# Changes to an antibody Fv against a DUF3842 family protein

The target is a DUF3842 family protein: MLKIAVIDGQGGGIGSYIIKSLREAFGDKIEILALGTNAAATANMMKCKANKGASGENAIIWNVKKVDLILGPLSILVSNGMMGELTSKMAEAIGSSPARKILLPINQEGIDIIGFIKEPLPHLVEKLILHIKEEFNV

The starting Fv, numbered sequentially along its heavy chain (HC) and light chain (LC): VH: QVQLQQSGPELVKPGASVKISCKASGYTFPRYSFNWVKQRPGQGLEWIGRILPSRGIINYSEKFKGKATLTADKSSSTAYMHLSSLTSVDSAVYFCARIDRGYNPKTDKEYWGQGTSVTVSS VL: DILLTQSPAILSVSPGERVSLSCRASQSVKSAVHWYQQRTNGSPRPLIKYASILDSGIPSRFSGSGSGTDFTLNINSVESEDIADYFCQQGWYFPYTFGAGTKLELK

Here is the predicted structure of the unmutated complex.
Amino acid sequence: MLKIAVIDGQGGGIGSYIIKSLREAFGDKIEILALGTNAAATANMMKCKANKGASGENAIIWNVKKVDLILGPLSILVSNGMMGELTSKMAEAIGSSPARKILLPINQEGIDIIGFIKEPLPHLVEKLILHIKEEFNV
Amino acid sequence: QVQLQQSGPELVKPGASVKISCKASGYTFPRYSFNWVKQRPGQGLEWIGRILPSRGIINYSEKFKGKATLTADKSSSTAYMHLSSLTSVDSAVYFCARIDRGYNPKTDKEYWGQGTSVTVSS
Amino acid sequence: DILLTQSPAILSVSPGERVSLSCRASQSVKSAVHWYQQRTNGSPRPLIKYASILDSGIPSRFSGSGSGTDFTLNINSVESEDIADYFCQQGWYFPYTFGAGTKLELK
């Protein structure tokens, strides 16, 4: 069974939308671990039918080593991302994880991605689902 | 130039098997999915399945499980479809296609082979 | 399996006319509908991917629209080389499925 960590912070809006879309597309064929930088993000993601959830720096560092796939906004790789909620230790642990990372290129202050065209979140998540279907046995 | 060259026509007897090849050139073979599609005379298109050689992932339409077996050989850049226990309903043109449903549809072009005719006659 | 219903089954037109071909899915397939042209004895030729993105090298007279369950292929000025069968295909759910096609003819 494919084990997926969805990581988000602040209000968990992006992570919640990803989880909702994953359940719609894959049902119970996948295991979803909601990892929030704070409890509100985790709680909101859990409402979208994640299997398990945990919050905070140690939870993220511990669990990103134990999944096949990490999903979330690109800011989860950025030290002090998400208005400072994403610590340097979190970013290092996520980046160093052997898990495949498929991240949404949502604009982050101070980061420009050359050659990328901004798209609405629903369109990005459709592409994310198709990418998972293409590269994983689900 | 990307090209998909399929093996030639097959005339076989009922109960026989056939192995169709699809040789790819002009790109990095194992990174892209190869799809197989059946078309009977005067009828529409049926998706058989796909193989992603880089990850060894195969998906079959339920209708073709047990009938079709998809494989790939990275060293020769060739995808294969084996069809077993052939009957008259298996007489069709079979296409291979590089269809990438991945992340960047604006830059990835879809390519189709020329088709392989399989005729099952008694 | 997702059923794709194409209409009309046959469409007869004069050169220069604007035509619209319909594809309806039995449930939402998001934007993952693709359109193909197939001439007699030919391979399917990709035209439109993801409902609205023109495939490389396809003339601009072709366009596509729709999301969810209802999709349209438009040809804004039909040319004689456009005489062919047109198929839609959904790529959101396995198994991928095709519509039965629309045959485009000249009057």

Every structure and every effect on binding here comes from computation, not from experiment.

1. We begin with HC R101Y, HC Y103D and LC Y50M. HC R101 grazes target L130, H131 and E134, while HC Y103 rests on target K127 and LC Y50 on target L130. The combination is predicted to be strongly deleterious. No reliable pose emerges, so we can only suspect that the lost aromatic packing matters.

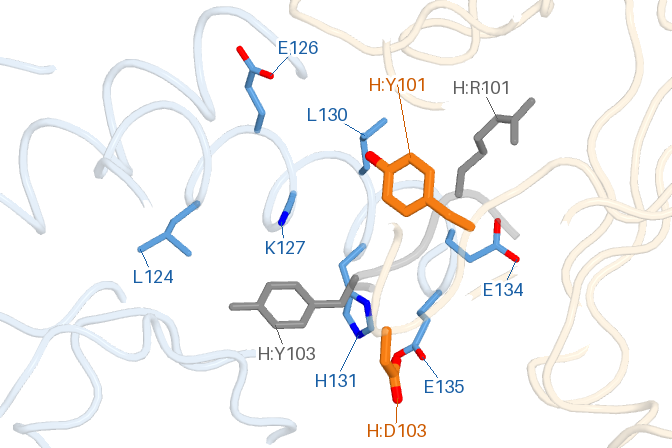
HC Y103D and R101Y are overlaid on the baseline pose near target K127, L130 and H131, with old side chains gray, new ones orange and target residues blue. Dashes in these pictures mark polar contacts in a single prediction; a bond that most other predictions lack is treated as absent in the text.

2. Next come HC S33F, R50T and D100R, all around target E134. The serine hydrogen-bonds to that glutamate, the arginine forms a salt bridge with it, and the aspartate puts a like charge nearby. This round is predicted to be highly deleterious, and the Fv cannot be placed with confidence. Removing a repulsion may not repay the loss of two polar partners.

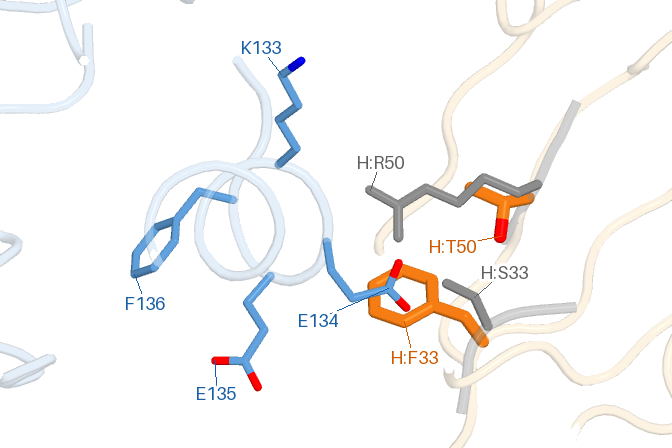
HC R50T and S33F are laid onto the baseline pose beside target K133, E134 and E135.

3. Now we pair HC S33Y with LC W92D. The serine bonds to target E134; the tryptophan lies across target E126, I129 and L130. The prediction is strongly deleterious, with no dependable pose. A small, charged aspartate is probably a poor cover for that largely hydrophobic patch, though the bulky tyrosine may also contribute.

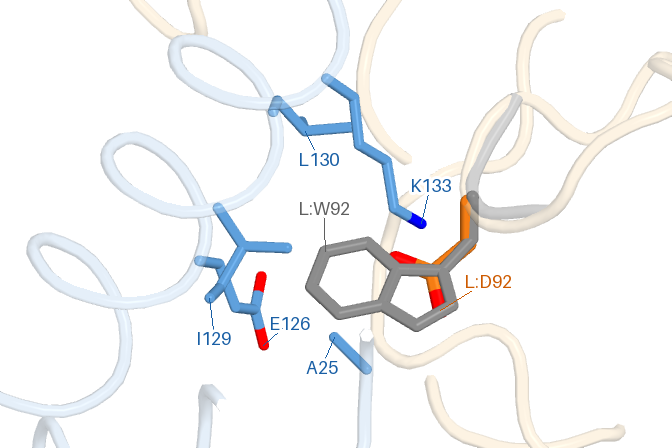
LC W92D is overlaid on the baseline pose near target E126, I129 and L130.

4. This round makes HC R50K, HC P105Y and LC D55E. The arginine has its salt bridge to target E134 and bonds to the backbone of target K133 and E134. The proline sits against target K127, and the aspartate has no stable contact. The set is predicted to be beneficial and becomes the baseline. HC Y105 now packs against target K127 and E119, hydrogen-bonding to the latter. HC K50 only brushes target E134 and HC S33 loses its bond there, but HC R101 gains a salt bridge to that glutamate, as HC R55 does to target E135. The tyrosine's reach plausibly helps, although no change is isolated.

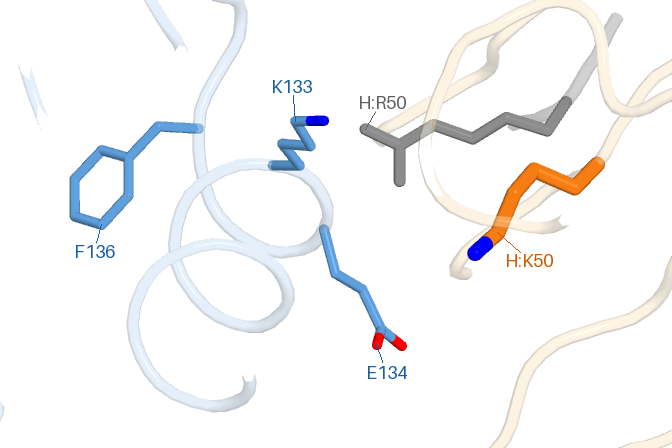
HC R50K is shown with target K133, E134 and F136.

5. Consider HC Y105I, HC K106D and LC F94Y. The tyrosine contacts target E119 and K127, the lysine lies on target I117, and the phenylalanine grazes target K133. Together they are predicted to be very deleterious. In a shifted pose, HC I105 meets target K127 and L130, HC D106 pairs with target K127 but approaches E119, and LC Y94 bonds to target K133 and N137. Replacing a hydrogen bond to target E119 with repulsion may outweigh these gains, especially as HC R101 loses its salt bridge.

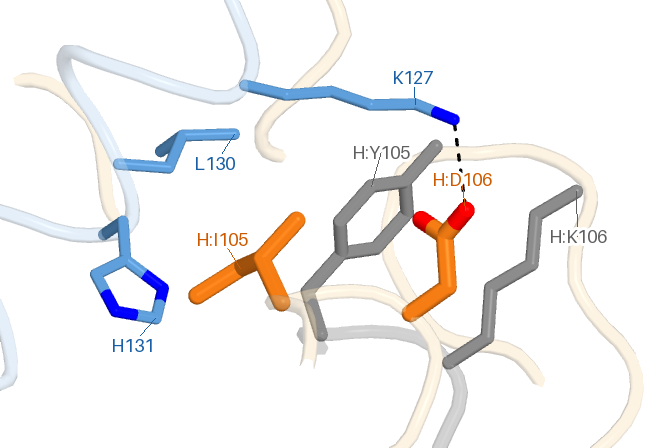
HC Y105I and K106D appear near target K127, L130 and H131, with the baseline laid onto the new pose.

6. Three side chains shrink with HC S33G, L52V and K106G. Beforehand, the serine skims target E134, the leucine covers target E134 and E135, and the lysine contacts target I117. The predicted effect is strongly deleterious. The pose moves, HC V52 settles on target N137, and neither glycine holds a contact. HC N104 also lets go of target G115 and I117, suggesting that the third HC loop loses an anchor.

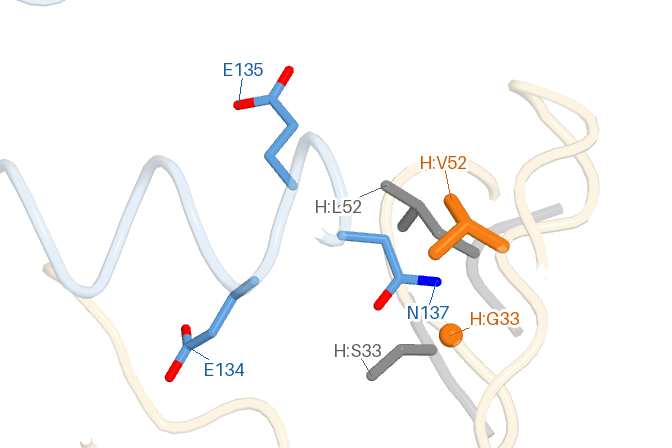
HC L52V and S33G appear near target E134, E135 and N137, with the baseline laid onto the new pose.

7. We turn to HC I57V, HC Y105I and LC G91R. The isoleucine rests on target N137, the tyrosine on target E119 and K127, and the glycine just reaches target L130. These changes are predicted to be highly deleterious. HC V57 contacts target F136 and N137, LC R91 grazes target L130 and K133, and HC I105 keeps only target K127. Both rounds containing HC Y105I lose its bond to target E119, which points toward that change without proving it responsible.

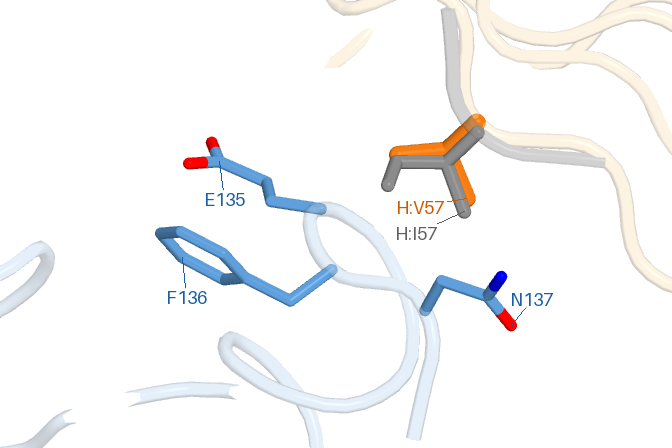
HC I57V appears near target E135, F136 and N137, with the baseline laid onto the new pose.

8. Here the changes are HC R31N, HC I57H and LC K30Y. The arginine forms a salt bridge with target E135, the isoleucine touches target N137, and the lysine pairs with target E24. The round is predicted to be strongly deleterious and gives no trustworthy pose. Removing two positive partners of target glutamates is a likely cause.

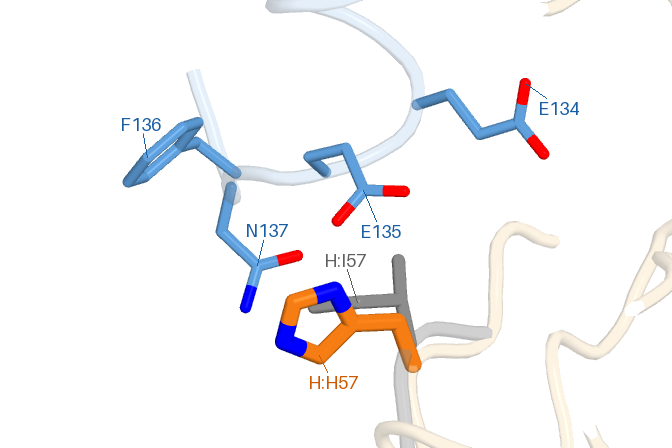
HC I57H is overlaid on the baseline pose near target E135, F136 and N137.

9. Take HC S33R, R55N and I57L. The serine lightly touches target E134, the arginine pairs with target E135 while lying near target R100, and the isoleucine meets target N137. A large deleterious effect is predicted, and the pose is uncertain. Asparagine cannot keep the salt bridge, and arginine may be too large for HC position 33.

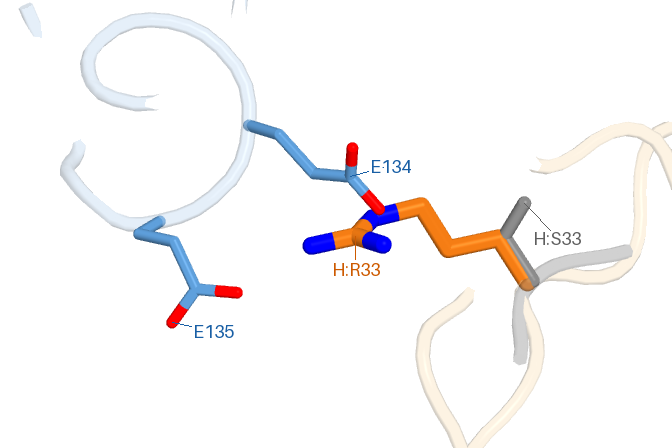
HC S33R is laid onto the baseline pose beside target E134 and E135.

10. Now we combine HC S33T, HC I57V and LC G91R. The serine and glycine skim target E134 and L130, respectively, and the isoleucine lies against target N137. This combination is predicted to be beneficial, and all three changes enter the baseline. HC T33 packs against target E134, HC V57 moves onto target E135 and F136, and LC R91 hardly engages. Two of these changes also appear in round 7, so the difference probably lies in threonine's extra methyl group, the retained HC Y105, or both.

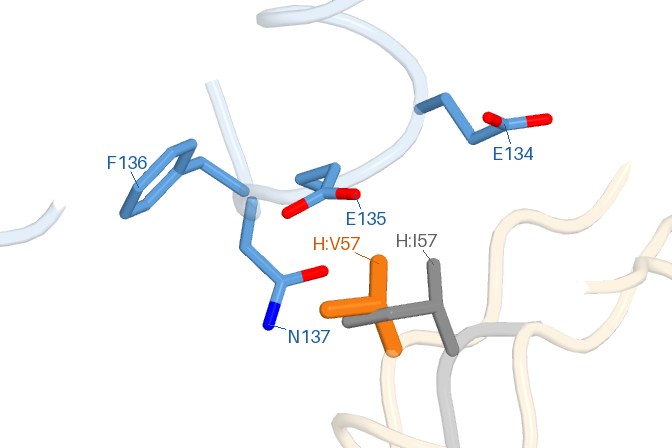
HC I57V is shown with target E134, E135, F136 and N137.

11. HC T33S, V57I and Y105P restore three starting residues. The threonine contacts target E134, the valine target E135 and F136, and the tyrosine target E119 and K127. Reverting them is predicted to be very deleterious. No convincing pose remains, which suggests that those contacts matter as a group.

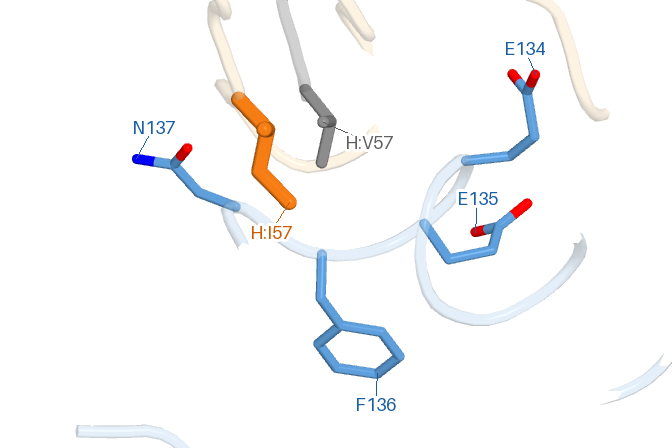
HC V57I is shown with target E134, E135, F136 and N137.

12. Next, HC T33S accompanies HC R101D. Both old residues engage target E134, the threonine by packing and the arginine through a salt bridge. The pair is predicted to be strongly deleterious. Without a reliable pose, the contacts cannot tell us whether lost packing, reversed charge or their combination is responsible.

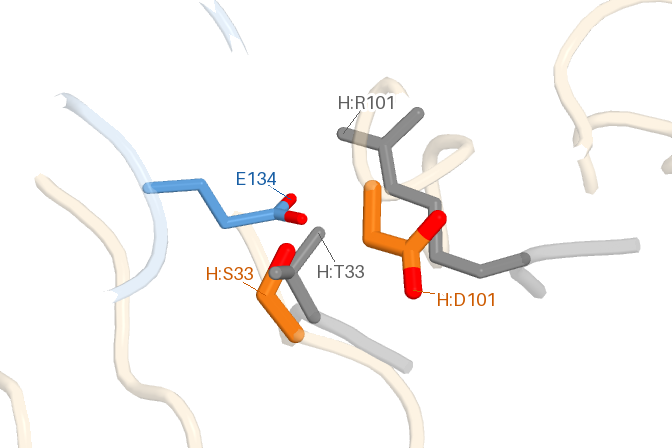
HC R101D and T33S are overlaid on the baseline pose beside target E134.

13. This time HC R101D comes with LC R91G. The HC arginine pairs with target E134, while the LC arginine only brushes target L130. The result is predicted to be beneficial and becomes the baseline. Although close to target E134, HC D101 forms a salt bridge with target K127 and a hydrogen bond to target H131. HC K50 gains a salt bridge to target E134, and LC G91 remains marginal. The charges seem to find new partners. Given round 12, this apparently depends on having HC T33, LC G91 or both.

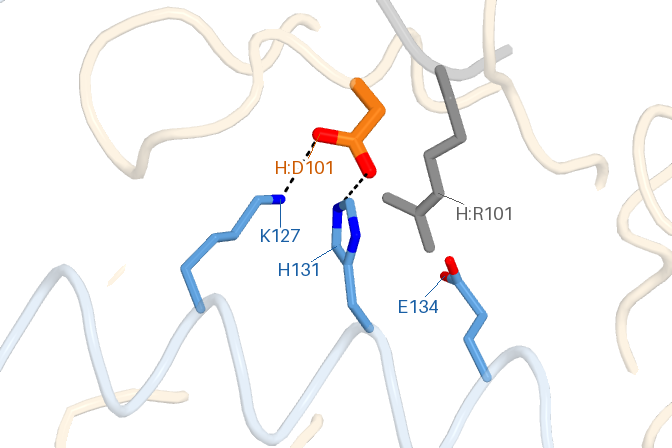
HC R101D is shown with target K127, H131 and E134.

14. We try HC R31W, HC T33R and LC S31Y. The arginine forms salt bridges with target E134 and E135, the threonine rests on target E134, and the serine hydrogen-bonds to target E126. These changes are predicted to be highly deleterious, leaving the pose unresolved. Three bulkier side chains probably disrupt those polar contacts and crowd the interface.

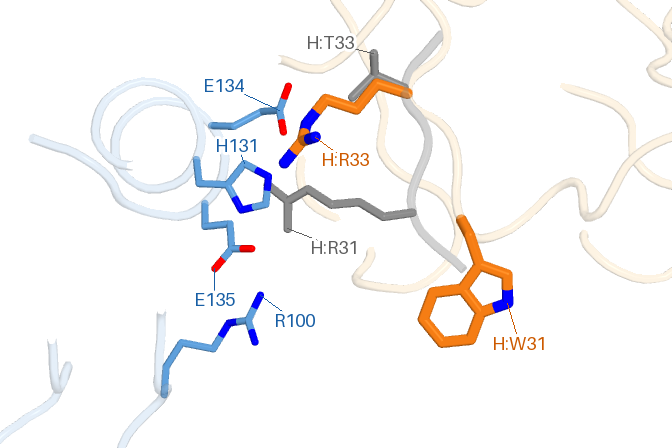
HC R31W and T33R are overlaid on the baseline pose near target R100, H131, E134 and E135.

The best design is that of round 13, predicted to bind far better than the start. It carries HC S33T, R50K, I57V, R101D and P105Y, plus LC D55E, which has no evident interface role.

Its sequence: VH: QVQLQQSGPELVKPGASVKISCKASGYTFPRYTFNWVKQRPGQGLEWIGKILPSRGVINYSEKFKGKATLTADKSSSTAYMHLSSLTSVDSAVYFCARIDDGYNYKTDKEYWGQGTSVTVSS VL: DILLTQSPAILSVSPGERVSLSCRASQSVKSAVHWYQQRTNGSPRPLIKYASILESGIPSRFSGSGSGTDFTLNINSVESEDIADYFCQQGWYFPYTFGAGTKLELK

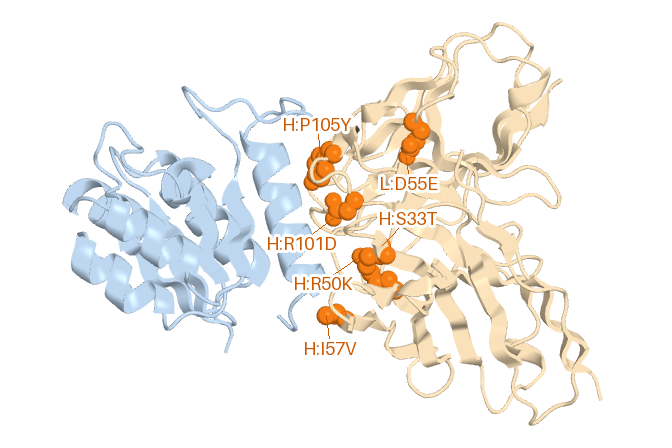
The final complex shows the target in pale blue and the binder in pale orange, with side chains that differ from the start as orange spheres.

So what does this target want? The predictions favor positive side chains facing its glutamates: HC R31, K50 and R55 around target E134 and E135, and LC K30 at target E24. Beside the HC charges, they favor modest packing groups at HC T33, L52 and V57. Target K127 takes acidic partners, HC D108 and, in a suitable background, HC D101.

Aromatic residues cover the target helix. HC Y105 ends up on target H123, E126 and K127, with its backbone bonded to target E119. HC Y103 lies on target H131, and LC W92 on target I129 and L130, while little LC S31 bonds to target E126.

The predictions disfavor bulk at HC position 33, replacement of these aromatics, and removal of those positive charges. Because every round combines changes, each single-position preference remains an inference.